# Fitting a minibinder to a helix-turn-helix domain

A protein surface that mixes greasy side chains, exposed backbone and charges of both signs poses an awkward chemical problem. A binder has to cover the nonpolar parts while offering partners to the polar groups that it cuts off from water. The target here, a bacterial helix-turn-helix domain-containing protein, presented such a surface to an 87-residue minibinder. None of these binders was made or assayed; all structures and binding effects are predictions.

Target sequence: MRPKKKSLGLVIVSLREHAKLSQELLAERAGVHRTYISQLERNLKSPTVETLTKIAFALGHKASRLLQLMEGDFDEL

Starting binder: SSEELERKLLRIAFDIYREALKKGKSEEEAIDAIVEALVDVPVELIVEIIRQAKWLRKKEKNGELGEDMYPLSPGEPRLRAEEEANQ

Predicted structure:
């Protein structure tokens, strides 16, 4: 049975909205441009682990947490 | 080549993952250690590397890890398939 997956974009949106952060505030905290956050949330860009770590920290998490959420059960959306 | 790099990264990640769990670290802590070692890796690649490291650990615990699936031999720093291809 293949493991379920969630996209990085879905994980970022979910965590950002739970934290009640705008895309702009998240970008400011992560040290990236707001447009880049928008592109990540739309799955249009593929970051490195280094950049993921900055975004995760800005969300109040470690990169490992985001990676685990991506590998969790992926039910039909 | 990129295949050689990916196998080396998997070898590094599996060793880190296995050793962390043997020391009683959580799954999350084991993944933290991998992430800290592989900062310049694309996220899509690290996700697959972590998935394969978990699979290898499961095989190791079940006694099902074969020589071809175990990339980290104490005396062999390179993957076995790569060395055979050089013959």
């Amino acid at each position: 049975m293949r493991p379920k997956k969630k996209s990085l974009g879905l994980v970022i949106v979910s965590l950002r909205e739970h934290a009640k952060l705008s895309q702009e505030l998240l970008a400011e905290r992560a040290g990236v441009h707001r447009t880049y956050i928008s592109q990540l949330e739309r799955n249009l860009k593929s970051p490195t682990v280094e950049t993921l770590t900055k975004i995760a920290f800005a969300l109040g998490h470690k990169a490992s947490r985001l990676l685990q959420l991506m590998e969790g059960d992926f039910d039909e959306l | 080549s990129s295949e050689e790099l990916e196998r080396k990264l998997l070898r590094i990640a599996f060793d880190i993952y296995r050793e962390a769990l043997k020391k009683g670290k959580s799954e999350e802590e084991a993944i933290d250690a991998i992430v800290e070692a592989l900062v310049d890796v694309p996220v899509e690649l690290i996700v697959e590397i972590i998935r394969q490291a978990k699979w290898l650990r499961k095989k190791e615990k079940n006694g099902e890890l074969g020589e071809d699936m175990y990339p980290l031999s104490p005396g062999e720093p390179r993957l076995r398939a790569e060395e055979e291809a050089n013959q």

In the starting model, the binder met the target with its second helix, its third helix and the loop between them. Each trial was compared with the parent sequence, meaning the best design up to that point. Residues belong to the binder unless marked as the target's.

## Trial 1: V43L

For V43L, the predicted binding verdict was strongly unfavorable. V43, early in helix 3, made a backbone hydrogen bond to target P47 and nestled against target P47, L52 and M70. Leucine kept only the contacts with P47, and I46 lost target L67. The longer side chain probably did not fit the space that valine filled.

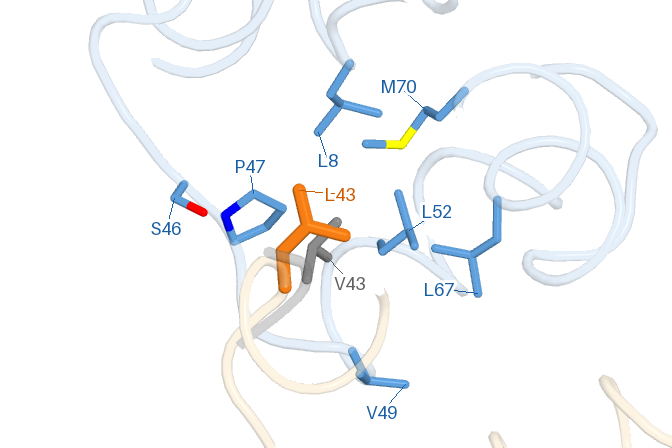
V43L, with the old side chain in gray, the new one in orange and target residues, including P47, L52 and M70, in blue. The close-ups each come from a single predicted structure, whose polar contacts are dashed; some don't hold up in repeat predictions, and the text doesn't count them.

## Trial 2: I46L

In the I46L variant, predicted recognition of the target was poorer. From helix 3, isoleucine spanned target V49 and L67, whereas leucine reached only L67. Some contacts appeared elsewhere, but V35 lost target V49 and V39 lost its backbone hydrogen bond to target E50. Moving one methyl branch seemed enough to unsettle the neighbors.

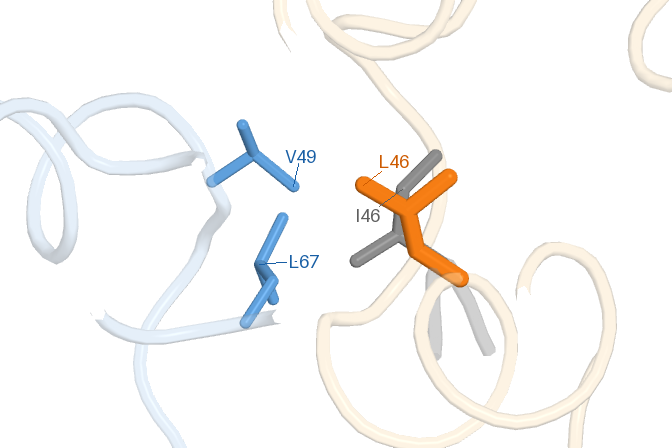
I46L beside target V49 and L67.

## Trial 3: I31P

Predicted affinity for the I31P variant went down. I31, in helix 2, lay against target S64 and Q68, while proline only grazed S64. Proline also lacks the amide hydrogen that a helix relies on, which may have added to the cost.

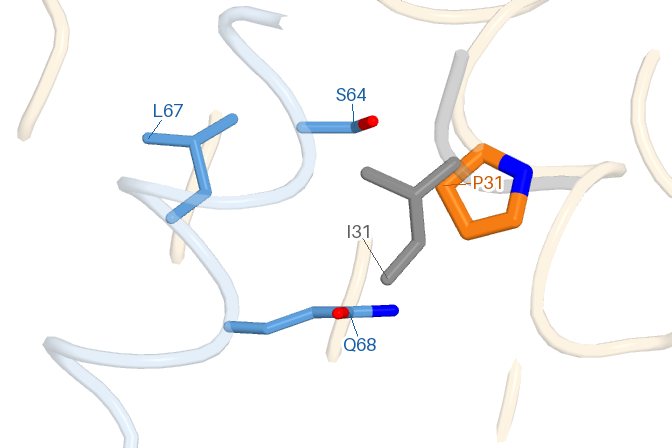
I31P with target S64, L67 and Q68.

## Trial 4: V43Y

The modelled complex with the V43Y variant was far less tight than the parent's. Tyrosine kept the backbone bond and reached target L8 and S46, but gave up target L52, and V35 came away from target V49. New contacts elsewhere with target F74 did not compensate, suggesting that fit at position 43 mattered more than reach.

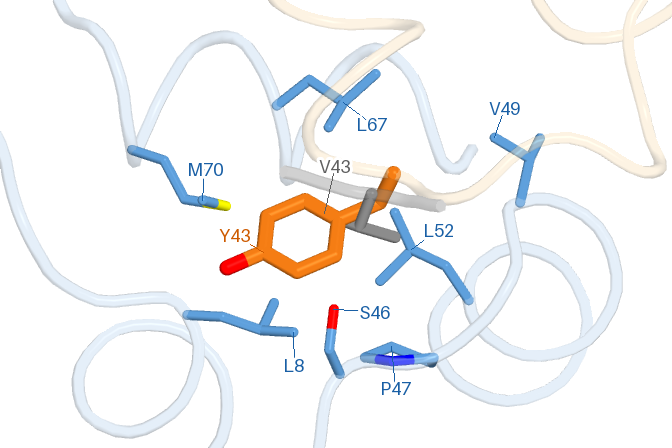
V43Y among target residues including L8, S46, P47, L52 and M70.

## Trial 5: K54A

In simulations of the complex, the K54A variant bound much less favorably than the parent sequence. K54, in helix 3, had formed a salt bridge with target E71, and alanine made no lasting contact. Losing that charge pair was the likely cause, even though K58 now touched target L77.

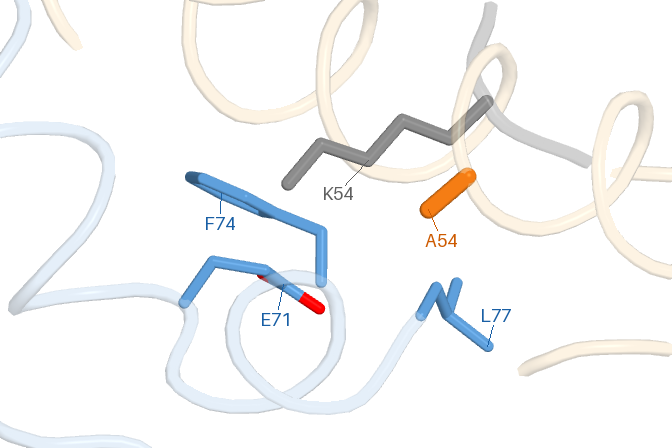
K54A with target E71, F74 and L77.

## Trial 6: K54W

The computed verdict on K54W was unfavorable. Tryptophan also gave up the bridge to target E71 and found no stable partner. It cost less than alanine, but bulk apparently could not replace a positive charge.

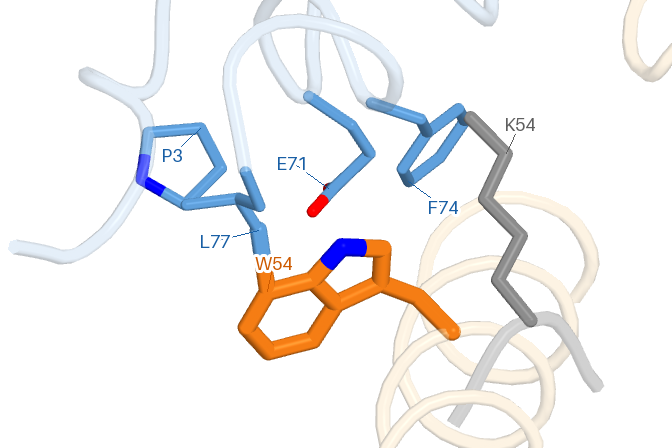
K54W with target P3, E71, F74 and L77.

## Trial 7: V43I

With V43I, modelled recognition of the target was poorer. Isoleucine touched target P47, T48, V49 and L52, but lost target M70 and the backbone bond to P47. The bond from V39 to target E50 went too. Sharing valine's branching near the backbone may explain why it suffered less than leucine.

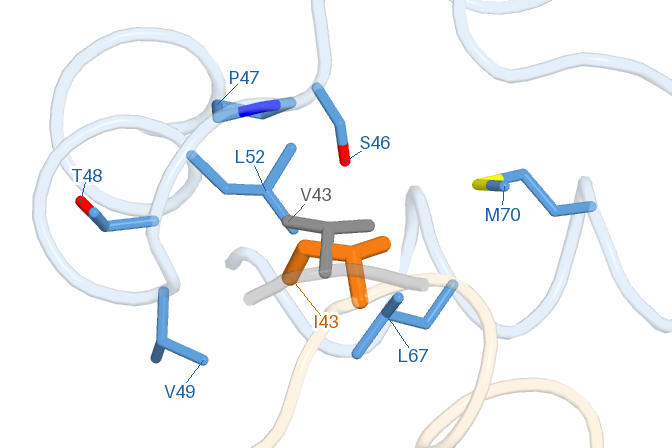
V43I among target residues including P47, T48, V49 and L52.

## Trial 8: V43F

Predicted affinity for the V43F variant fell sharply. The ring kept valine's packing partners and added target L8, yet the binder's backbone bonds to target P47 and E50 both disappeared. As with the other enlargements here, extra volume probably kept the surrounding interface from seating well.

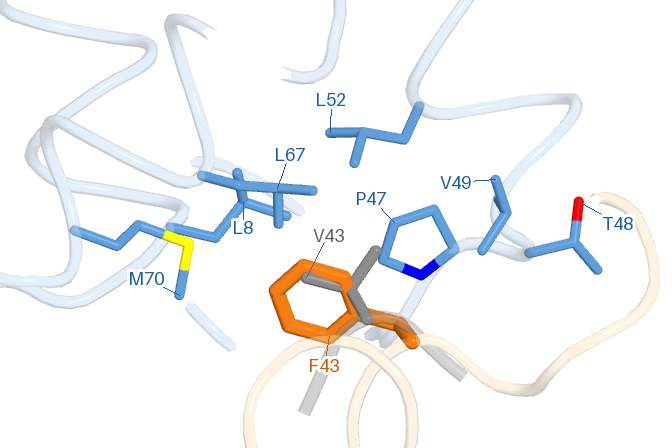
V43F among target residues including L8, P47, L52 and M70.

## Trial 9: V41Y

The complex with the V41Y variant was predicted to be about as tight as the parent's. This loop residue bonded to target V49 through its backbone, which tyrosine could do as well as valine. Nearby contacts shifted without net benefit, and the change was not kept.

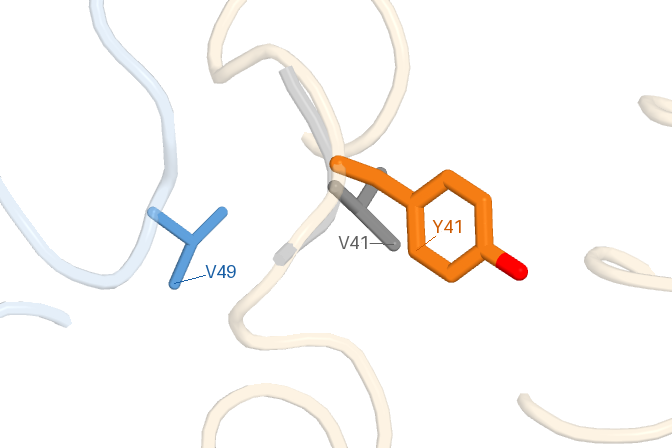
V41Y next to target V49.

## Trial 10: P42E

In simulations, the P42E variant bound about as favorably as the parent sequence. The loop proline only brushed target P47 and T48, and glutamate was just as loosely engaged with those two and target S46. With little gained or lost, proline stayed.

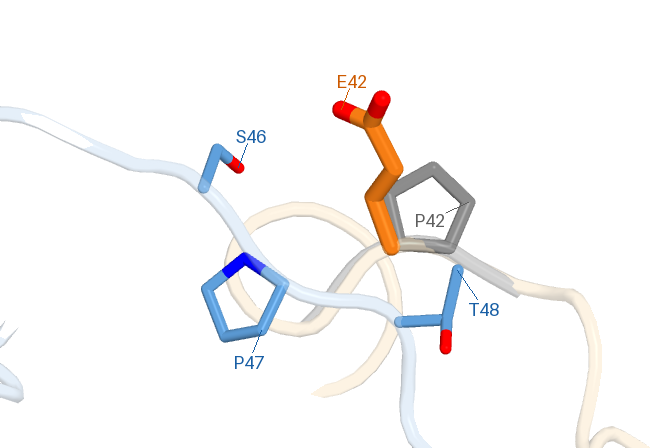
P42E near target S46, P47 and T48.

## Trial 11: V39P

For V39P, the predicted binding verdict was favorable. Like valine, proline made a backbone hydrogen bond from the loop to target E50, and elsewhere E48 gained a salt bridge with target K5. The local contact did not explain the improvement, but proline's ring may have held the loop in a shape suited to binding. V39P joined the parent sequence.

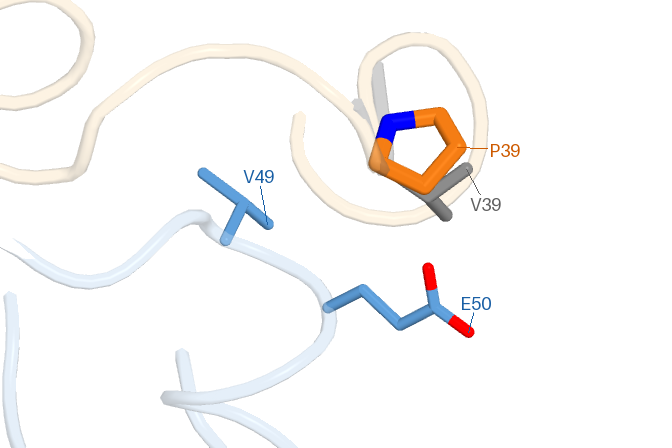
V39P beside target V49 and E50.

## Trial 12: D32I

In the D32I variant, computed recognition of the target was poorer. D32, in helix 2, formed a salt bridge with target K62 and a hydrogen bond with target S64. Isoleucine merely rested on S64, probably a poor exchange at such a polar spot.

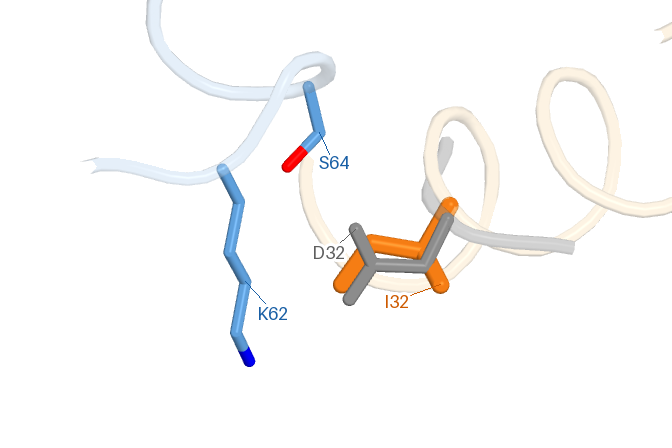
D32I with target K62 and S64.

## Trial 13: V47R

Predicted affinity for the V47R variant went up. Valine, in helix 3, had simply leaned on target M70. Arginine kept that contact, hydrogen-bonded to the same residue's backbone and formed a salt bridge with target E71. Its nonpolar stem and charged tip seemed well matched to a methionine beside an acid.

The neighbors rearranged as well. R51 paired with target E71, K54 paired with target D73 and E28 met target Q68, while V43 let go of target M70 and E48 of target K5. V47R was carried forward alongside V39P.

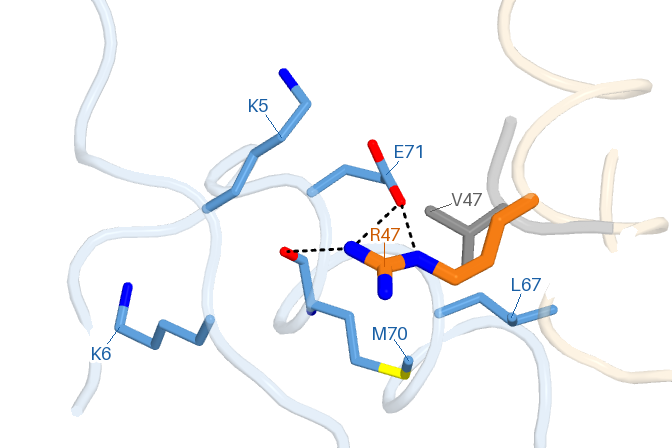
V47R with target K5, K6, L67, M70 and E71.

## Trial 14: K54A

Simulated on the updated parent sequence, the K54A variant bound much less favorably. The lysine's partner was now target D73, and alanine again had no lasting contact. A positive charge here appeared important whichever acid it paired with.

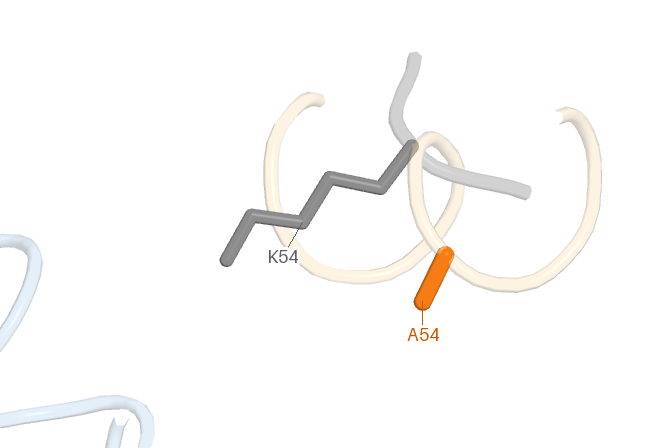
K54A, with the old binder laid onto the new pose and no target residue close enough to draw.

## Trial 15: V35L

The computed verdict on V35L was neutral. V35, in helix 2, touched target V49 and A63, and leucine extended this to target S64 and L67. However, I46 lost target L67 and E28 lost target Q68, so gains and losses may have cancelled. Valine was retained.

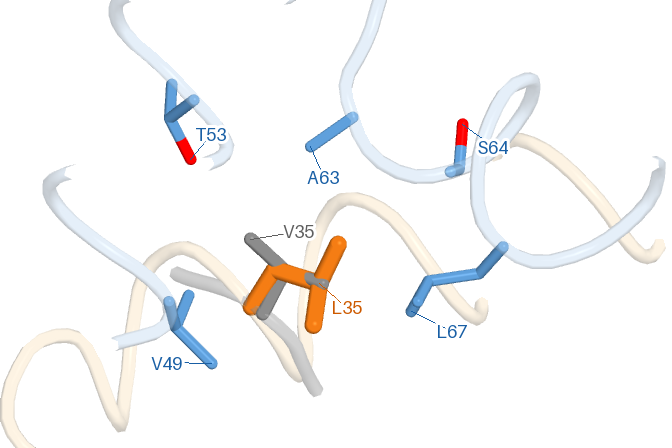
V35L with target V49, T53, A63, S64 and L67.

## Trial 16: E28L

In the E28L variant, predicted recognition of the target was intact but no better. Leucine kept this helix 2 position's contact with target Q68 and added target S64, while I31 lost Q68. The glutamate's charge seemed dispensable, and the parent sequence stood.

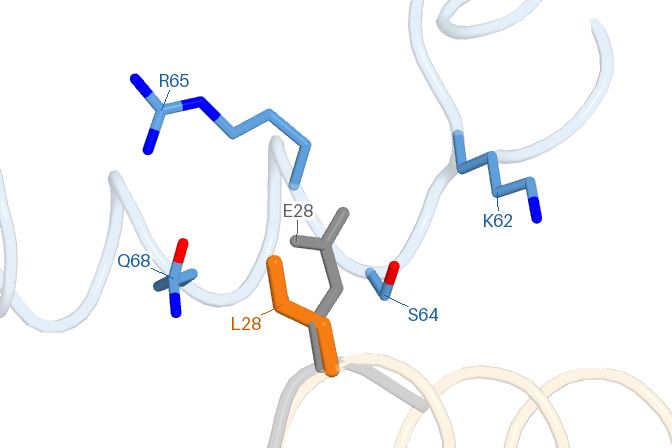
E28L with target K62, S64, R65 and Q68.

## Trial 17: I31Y

Predicted affinity for the I31Y variant dropped steeply. Tyrosine kept isoleucine's contacts with target S64 and Q68, added target L67 and hydrogen-bonded to target D73. These contacts did not explain the loss, although the large ring may have been hard to accommodate.

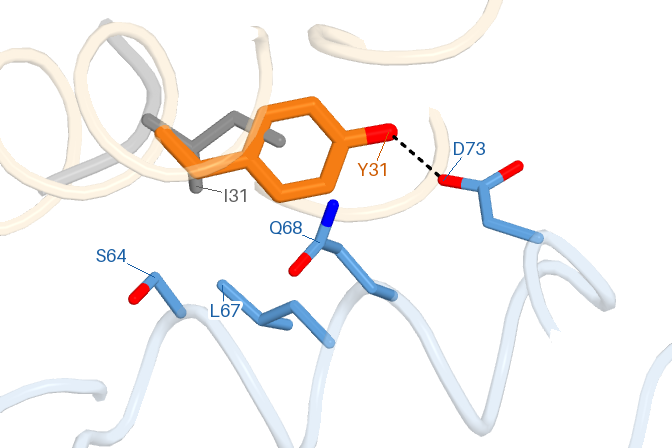
I31Y with target S64, L67, Q68 and D73.

## Trial 18: E48D

The modelled complex with the E48D variant held about as tightly as the parent's. In this background, neither acid made a lasting contact with the target from this helix 3 position, so shortening the side chain presumably had little to disturb. The change was not kept.

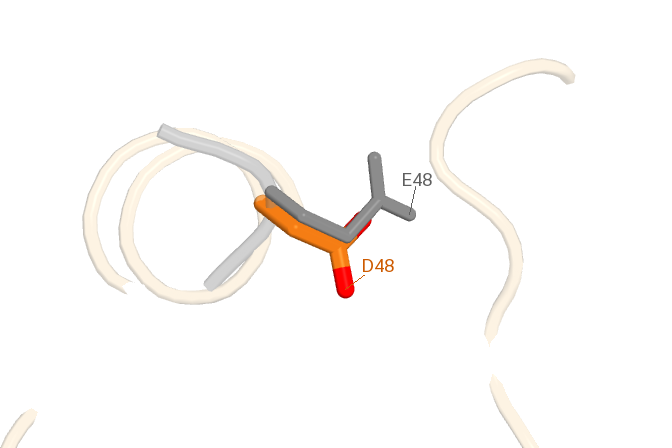
E48D, with no target residue close enough to draw.

## The resulting design

The best design carried V39P and V47R. It was predicted to bind far better than the starting binder, with a confidently modelled interface.

Final binder: SSEELERKLLRIAFDIYREALKKGKSEEEAIDAIVEALPDVPVELIREIIRQAKWLRKKEKNGELGEDMYPLSPGEPRLRAEEEANQ

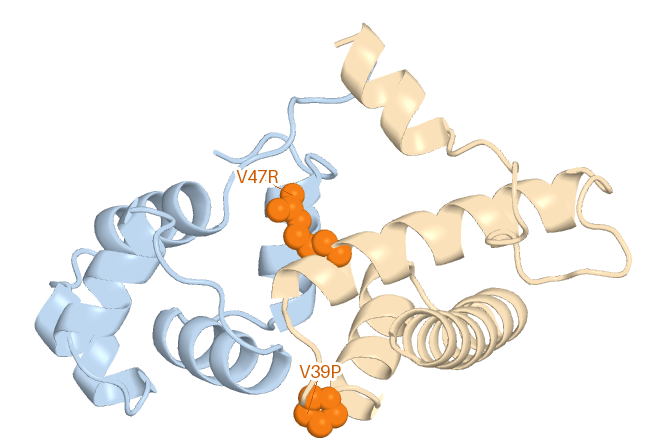
The whole final complex, with the target in pale blue, the binder in pale orange and the side chains changed by V39P and V47R as orange spheres.

## What this target wants from a binder

The predictions favored a binder that matched the backbone of target P47, V49 and E50 with its own at positions 43, 41 and 39. Proline was preferred to valine at 39, possibly for its rigidity. Around those bonds they favored compact, branched nonpolar side chains: V43 against target P47 and L52, I46 across target V49 and L67, and I31 against target S64 and Q68. Either valine or leucine served at 35.

They also favored complementary charges. Aspartate at 32 suited target K62 and S64, arginine at 47 suited target M70 and E71, and lysine at 54 suited target D73. The changes tried at 28, 41, 42 and 48 made little predicted difference.

The models argued against enlarging V43, swapping I46 for leucine, placing proline or tyrosine at 31, and removing the charge at 32 or 54. Touching more of the target was no guarantee of better predicted binding.